# A nanobody against the response regulator MprA

The starting design was a 124-residue nanobody directed at the bacterial response regulator MprA. Nothing was measured in the lab: all structures and outcomes here were computed predictions.

Target sequence: MKILIAEDDWASRNLVQHALRKENHELVVTHDGREAWEAVQADDAPRLLILDWMMPEMDGLDLCRQIRENPELGHRYIIFLTSKSDVDEMIKAFDCGADDFLAKPFDQQELLARVRVGERILNLQRSLAQRVDELEGALSQVKRLQGLIPICSYCHKVRNDEDYWQRVEGYITERSEATFSHAICPECQEKIVKPQIEELRREQLERNAMKDSQSPRGKRQDVPGK

Starting nanobody: EVQVVESGGGLVQPGGSLRLSCAASGFTFGLRIAAIAWYRQAPGNQHERVAIIYSSGSTTYRDSVKGRFTISRDNAKNTGYLQMNSLKSEDTAVYYCATDIWRGPGYYDIDTYWGQGTQVTVSS

In silico complex, binder last:
């Protein structure tokens, strides 16, 4: 993982560099808050930051606040290095938005453990961002069905995205998981189906009456199936 | 191979002045010096940073030398300087130059190179 180190004390920085190089992390190293501020603004800037509390130009607290006040940078995981271990200093670090802190002198294994926590948090955030992108893409696909859909006033075909007119059923099934079933609405039942049934009954009655008047009594006739 | 060489040390009386130089050499291509620092160590003591100058030109001094020492750098010559004025007996130490050099473009990882040291002795 790419990690920023902002530390001007040779002994502390060398210990951090040695530990992180041994774990194959890529390092970005700066000596003051101004250099660190420039480094976090680069296109492929590190997202895990190890900051000394006391630095020239811009101290660690000021840098932390500035990073947090610029949401366009995205989230950074910030570990403070400090030579003070009192509770008031720790509260100040977390109040500025730091994620962790480590007192000097520090155990190399403790540093690595805290970095591993930071890596997990950053990896989870990356996975979440990817999932949000996937959901936004899926939602955009659904919205293609929710706008105004041009429909022909005469035949009721709809105009698709390629300016071809197609049946609404095809348009919907191509753009959703919906499928169509067939039924007869109450209006068509009354206006179309019922009258057709009545007409067929009338035609059958007329057919039967003609056969009776032309046929001798006693002959069987098949009724047309229905 | 990168080499750092200090010069300018010596024996002076209290109130005297010395100018230390720190020259970095052996670079083959594209090295950028991130910082030049002077450290000192008296016998039996831990080393301590006296002054540092960053690539921006910004400087930081140990409280005990503020107003007496001035650090500067000449980037074209890859050289740093420490002007020491109003020297006191407590300034007696071996003075070491450390140079931090970025390993590549931007703010890549740093390697630190130390000189062998130059003796400064302040005695009457």
């Amino acid at each position: 993982m790419k990690i920023l180190i902002a530390e001007d004390d040779w002994a502390s920085r060398n210990l951090v560099q040695h530990a992180l190089r041994k774990e194959n992390h890529e390092l970005v190293v700066t000596h003051d808050g101004r250099e660190a501020w420039e480094a976090v603004q680069a296109d492929d800037a590190p997202r895990l930051l190890i900051l000394d509390w006391m630095m020239p130009e811009m101290d660690g607290l000021d840098l932390c606040r500035q990073i947090r006040e610029n949401p366009e940078l995205g989230h950074r995981y910030i570990i403070f290095l400090t030579s003070k271990s009192d509770v008031d200093e720790m509260i100040k670090a977390f109040d500025c938005g730091a994620d962790d802190f480590l007192a000097k002198p520090f155990d190399q294994q403790e540093l690595l453990a805290r970095v591993r926590v930071g890596e997990r948090i950053l990896n989870l955030q990356r996975s979440l961002a990817q999932r949000v992108d996937e959901l936004e893409g899926a939602l955009s696909q659904v919205k293609r069905l929710q706008g105004l859909i041009p429909i022909c006033s005469y035949c009721h075909k709809v105009r698709n995205d390629e300016d071809y007119w197609q049946r609404v059923e095809g348009y919907i099934t191509e753009r959703s998981e919906a499928t169509f079933s067939h039924a007869i609405c109450p209006e068509c039942q009354e206006k179309i189906v019922k009258p057709q049934i009545e007409e067929l009954r009338r035609e059958q009655l007329e057919r039967n009456a003609m056969k009776d008047s032309q046929s001798p009594r006693g002959k069987r006739q098949d009724v047309p199936g229905k | 191979e990168v080499q750092v060489v200090e010069s300018g040390g010596g024996l002076v009386q209290p109130g005297g002045s010395l100018r230390l130089s720190c020259a970095a050499s052996g670079f083959t291509f594209g090295l950028r010096i991130a910082a030049i620092a002077w450290y000192r160590q008296a016998p039996g003591n831990q080393h301590e940073r006296v002054a540092i100058i960053y690539s921006s030109g910004s400087t930081t001094y140990r409280d005990s030398v503020k107003g007496r020492f001035t650090i500067s750098r000449d980037n074209a010559k890859n050289t740093g300087y420490l002007q020491m004025n109003s020297l006191k007996s407590e300034d007696t130490a071996v003075y070491y130059c450390a140079t931090d050099i970025w390993r590549g473009p931007g703010y890549y990882d740093i390697d630190t190179y130390w000189g062998q040291g130059t003796q400064v002795t302040v005695s009457s």

Numbering runs sequentially along each chain and follows no antibody scheme. The nanobody's CDR3 lay along the target strand from Leu27 to Thr30, pairing with its backbone through Tyr107 and Asp109. Aspartates in this loop formed salt bridges with target Arg13 and Arg21 on a nearby helix. CDR2 reached target Asp8, His31, Glu35, Pro56 and Glu57, while framework Arg49 and Trp114 met target Asp8 and Trp10, respectively.

## 1. Ile110Tyr

Ile110Tyr was predicted to destabilize binding relative to the start. The isoleucine had rested against target Val29 and His31, with its backbone hydrogen-bonded to Gln17 and Arg21. The variant could not be placed reliably, perhaps because the ring was too bulky there.

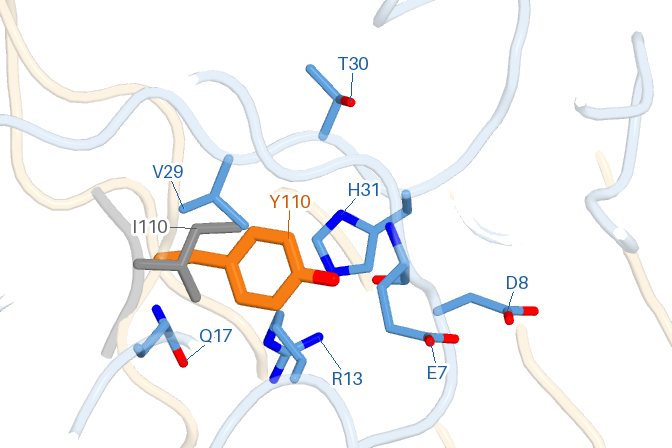
Ile110Tyr overlaid on the earlier pose near target Val29 and His31, with the old side chain gray, the new one orange and target residues blue. Each close-up shows one of several predicted models, with close polar atoms joined by dashes; the text counts only contacts that most of the models share.

## 2. Thr112Asp

Thr112Asp probably impaired binding, as modelled. This CDR3 threonine had touched target Trp10 and hydrogen-bonded to Arg13. Aspartate might seem a good partner for arginine, but no dependable pose emerged, and I suspect it suited the tryptophan ring poorly.

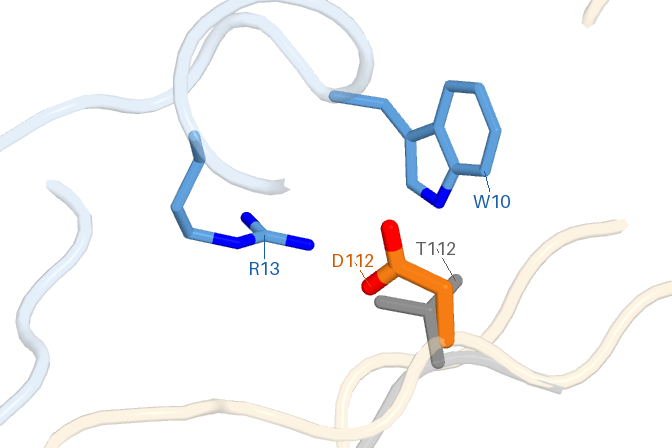
Thr112Asp overlaid on the earlier pose, beside target Trp10 and Arg13.

## 3. Tyr108Ser

For Tyr108Ser, predicted affinity improved greatly, making this variant the running best. The tyrosine had only grazed target Leu27, Val28 and Val29. Serine took over the main-chain hydrogen bond to Val29 from binder Tyr107, while binder Ser55 lost its bond to target Glu35. Shedding a largely idle ring may have let CDR3 settle better along the strand.

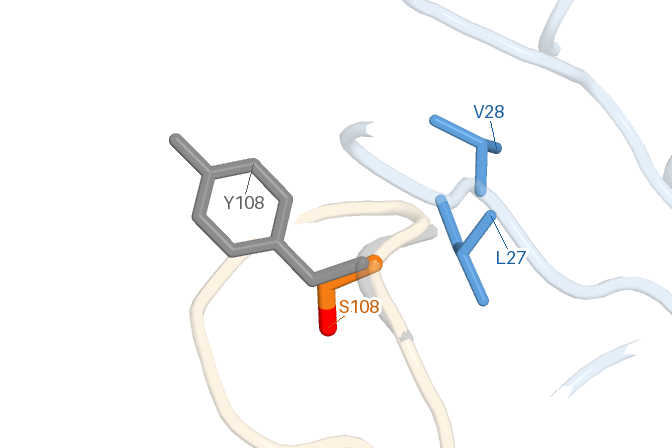
Tyr108Ser beside target Leu27 and Val28.

## 4. Ala34Tyr

The Ala34Tyr variant was expected to lose much of the running best's affinity. This CDR1 alanine had made only glancing contact with target His31. The resulting complex was uncertain, suggesting that there was little spare room for a ring.

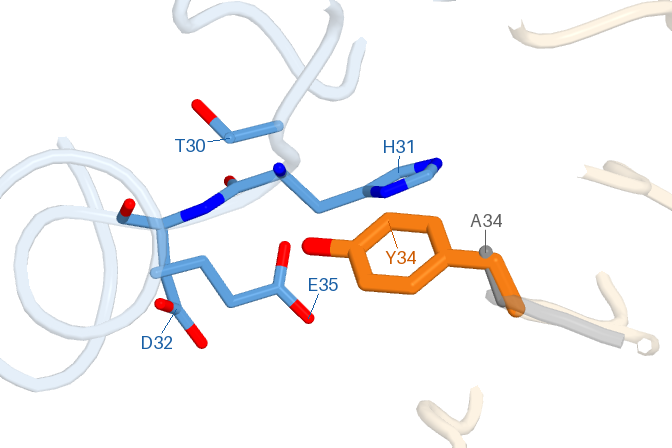
Ala34Tyr overlaid on the earlier pose, near target His31, Asp32 and Glu35.

## 5. Tyr54Phe and Asp109Asn

Together, Tyr54Phe and Asp109Asn were computed to be strongly destabilizing for binding. The first removed a CDR2 hydroxyl where tyrosine had hydrogen-bonded to target Asp8, and the second removed a CDR3 charge paired with target Arg21. With no trustworthy pose, this variant alone could not separate their effects.

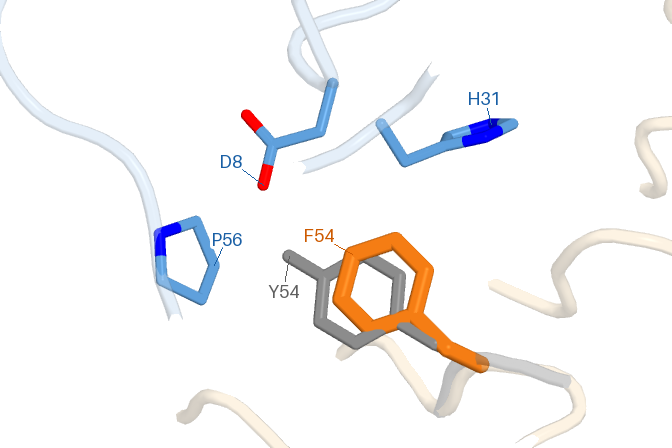
Tyr54Phe overlaid on the earlier pose, among target Asp8, His31 and Pro56.

## 6. Ser58Lys and Ser108Pro

Ser58Lys with Ser108Pro severely impaired predicted binding. Ser58 in CDR2 had hydrogen-bonded to target Glu57, and Ser108 had paired with the backbone of target Val29. Proline lacks an amide hydrogen and could disrupt strand pairing, but the binding mode was unresolved and lysine may have contributed.

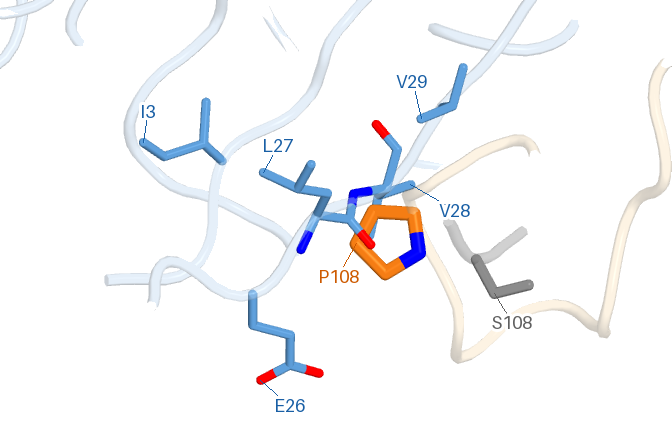
Ser108Pro overlaid on the earlier pose, along target Leu27, Val28 and Val29.

## 7. Asp109Asn

With Asp109Asn alone, computed affinity declined steeply from the running best. Asparagine preserved the contacts with target Gln17 and Leu27, but the salt bridge to Arg21 became a hydrogen bond. Since the two side chains have similar shapes, charge was the likely difference. This mutation could also have been enough to explain variant 5.

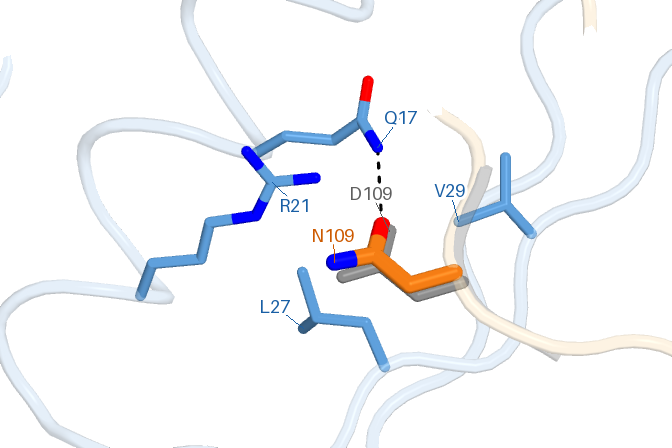
Asp109Asn beside target Gln17, Arg21 and Leu27.

## 8. Asp109Phe and Ile110Phe

The variant carrying Asp109Phe and Ile110Phe was predicted to lose a great deal of affinity. It gave no convincing complex. Removing the acid facing target Arg21 and crowding a ring against target Val29 were both plausible causes.

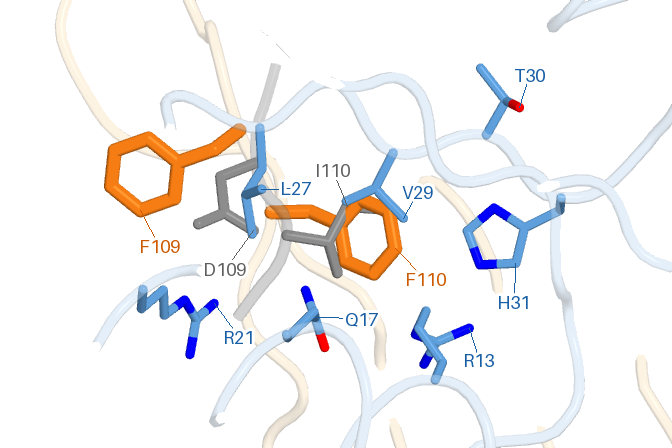
Asp109Phe and Ile110Phe overlaid on the earlier pose, near target Gln17, Arg21, Leu27 and Val29.

## 9. Arg103Lys and Ile110Leu

Arg103Lys plus Ile110Leu was modelled as stabilizing for binding, and both joined Tyr108Ser in the running best. Lysine still put a positive charge near target Arg21. Leucine kept the backbone bonds to target Gln17 and Arg21 and still leaned on Val29. These unchanged contacts explained neither the gain nor which CDR3 mutation supplied it.

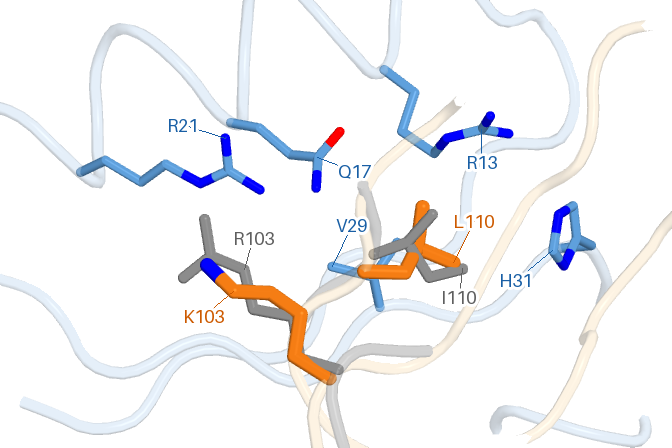
Arg103Lys and Ile110Leu with target Gln17, Arg21 and Val29.

## 10. Asp109Glu

By the prediction, Asp109Glu probably weakened binding greatly. Glutamate retained the salt bridge to target Arg21 and still touched Leu27, but lost the Gln17 hydrogen bond and the backbone pairing with Leu27. New contacts from binder Leu110 to target Arg13 and His31 did not compensate. Apparently, side-chain length mattered as well as charge.

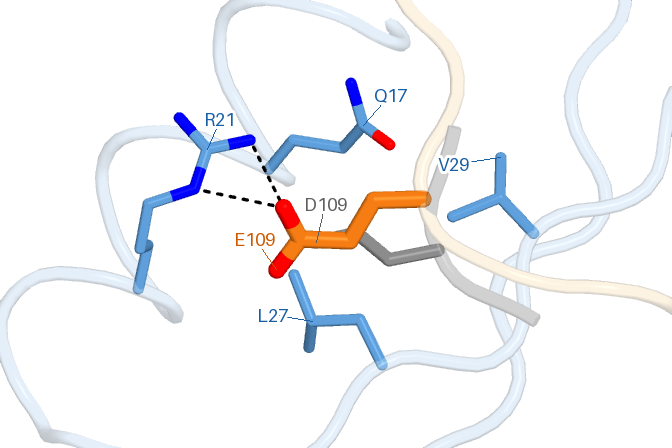
Asp109Glu beside target Gln17, Arg21 and Leu27.

## 11. Asp100Glu and Ser108Tyr

For Asp100Glu with Ser108Tyr, predicted affinity fell below the running best. In CDR3, Glu100 kept its polar bonds to target Arg13 and His31 but no longer packed against the histidine. Binder Ala35, Tyr54 and Ser58 lost contacts with target His31, Pro56 and Glu57, respectively. The restored tyrosine kept the backbone bond to target Val29, yet given variant 3, its bulk could have been responsible as easily as the longer acid.

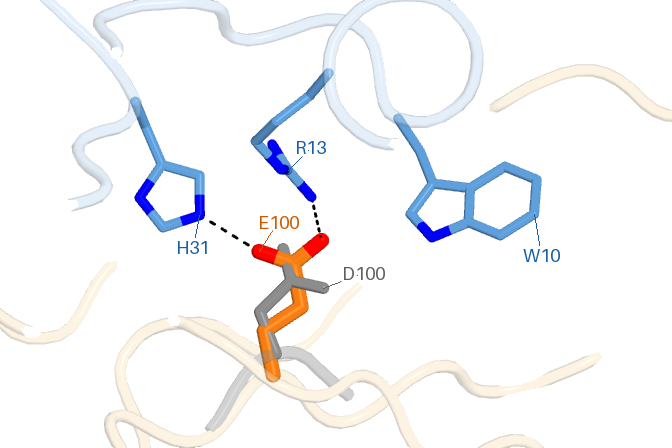
Asp100Glu among target Trp10, Arg13 and His31.

## 12. Thr112Trp

The Thr112Trp variant was expected to bind far more weakly. As with aspartate here, its position on the target was uncertain. Threonine seemed to fit because it is small and can offer both a methyl group to target Trp10 and a hydroxyl to Arg13.

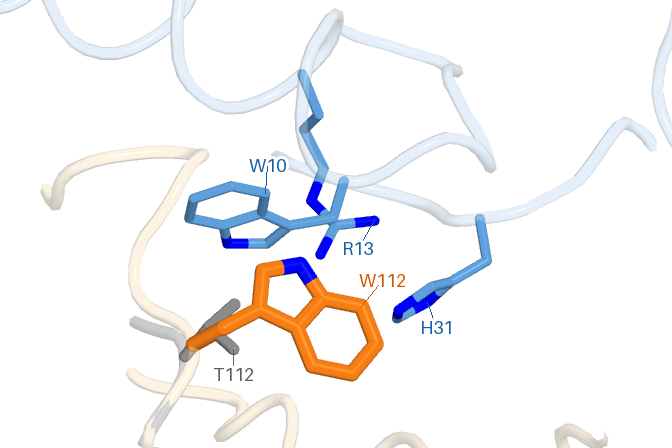
Thr112Trp overlaid on the earlier pose, near target Trp10, Arg13 and His31.

## 13. Ser108Ala and Asp109Gly

Combining Ser108Ala with Asp109Gly was predicted to destabilize binding sharply. Both original residues had paired with the target strand, and no reliable pose remained. Glycine removes the acid facing target Arg21 and loosens the backbone, a plausible explanation, although a cost from alanine could not be excluded.

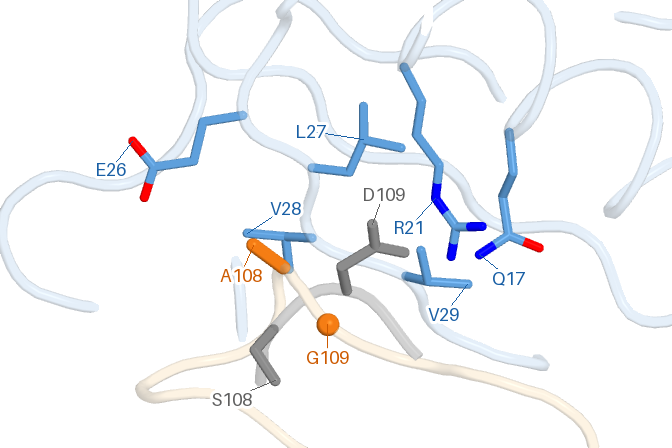
Ser108Ala and Asp109Gly overlaid on the earlier pose, near target Arg21, Leu27 and Val29.

## 14. Tyr107Arg

Tyr107Arg greatly impaired modelled binding. The tyrosine had lain across target Thr30, Glu35, Glu38 and Ala39, hydrogen-bonding to Glu38. Despite the nearby acids, the arginine variant had no well-defined placement, suggesting that this patch favored a broad ring over a complementary charge.

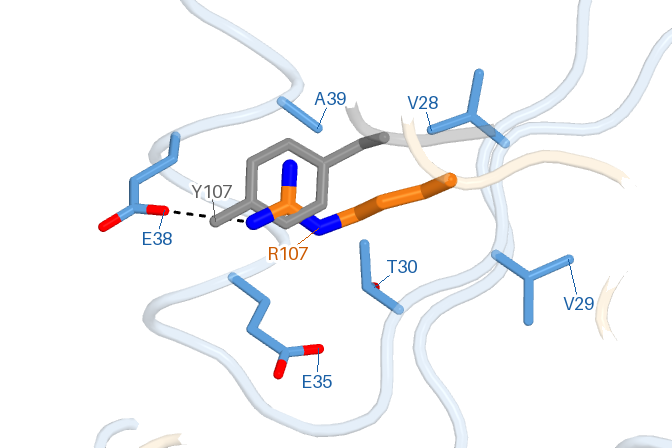
Tyr107Arg with target Thr30, Glu35, Glu38 and Ala39.

## 15. Tyr54Ser

With Tyr54Ser, computed affinity improved over the running best, and the mutation was kept. Serine exchanged the tyrosine's contacts with target Asp8, His31 and Pro56 for a hydrogen bond to Asp32. Binder Ile52 now touched target Asp8, framework Tyr39 bonded to the backbone of target Trp10, and the backbone of binder Ser55 bonded to target Glu35.

In return, binder Ser58 lost its bond to target Glu57, and binder Trp102 its packing against target Glu35. The smaller residue may have allowed CDR2 to reseat on these acidic residues.

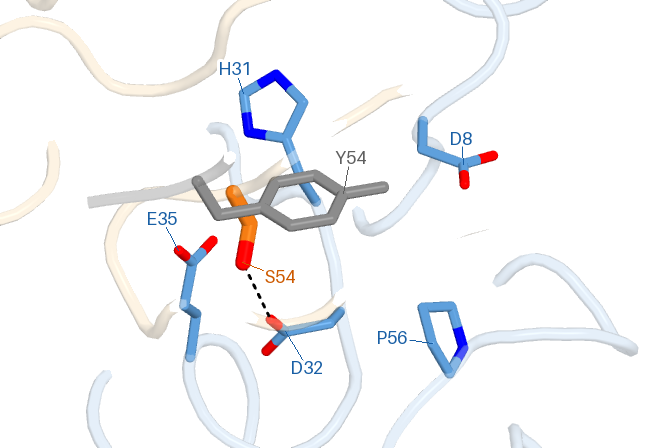
Tyr54Ser among target Asp8, His31, Asp32 and Pro56.

## 16. Asp109Glu with Ser54 in place

On this background, the Asp109Glu variant was again predicted to lose affinity heavily. Glutamate merely brushed target Leu27, without bonds to Gln17 or Arg21, and the backbone pairing with target Val29 slipped from binder Ser108 back to Tyr107. The extra methylene appeared to disturb the loop's alignment with the strand.

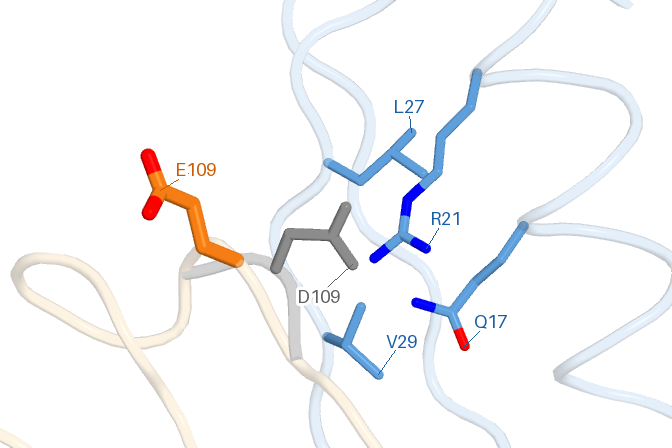
Asp109Glu with target Gln17, Arg21, Leu27 and Val29.

## The final design and what the predictions favor

The best design overall was variant 15, carrying Tyr54Ser, Arg103Lys, Tyr108Ser and Ile110Leu. Its interface was confidently modelled, and its predicted binding was far better than the start's.

Final nanobody: EVQVVESGGGLVQPGGSLRLSCAASGFTFGLRIAAIAWYRQAPGNQHERVAIISSSGSTTYRDSVKGRFTISRDNAKNTGYLQMNSLKSEDTAVYYCATDIWKGPGYSDLDTYWGQGTQVTVSS

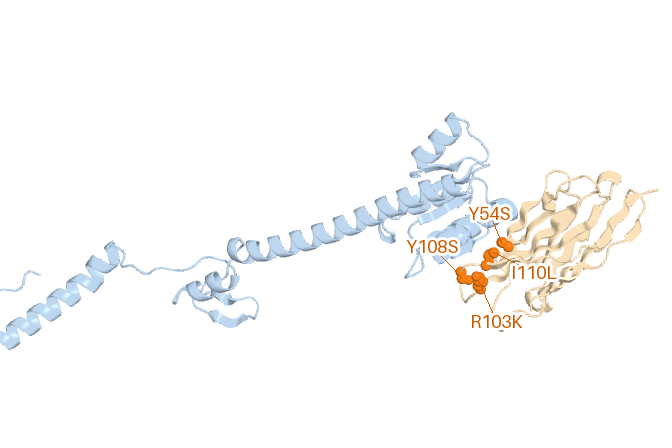
The whole final complex, with the target pale blue, the binder pale orange and side chains that differ from the start as orange spheres.

The predictions favor a CDR3 that pairs with target Leu27 and Val29 while gripping the helices on either side. The clearest preference is aspartate at binder position 109, facing target Gln17 and Arg21, where even asparagine and glutamate fared badly. They also favor the binder's aromatic Tyr107, small Ser108 and compact Thr112, with an aliphatic residue at 110. Leucine there was assessed only together with Lys103.

In CDR2, the favored arrangement has serines at 54, 55, 56 and 58 hydrogen-bonding to target Asp32 or Glu35. The salt bridges from binder Arg49, Asp100 and Asp111 were present in both the starting and final designs, although no variant isolated their contributions.

The predictions argue against rings at binder positions 34, 108, 110 and 112, aspartate at 112, arginine at 107, and changing either the charge or the length of Asp109.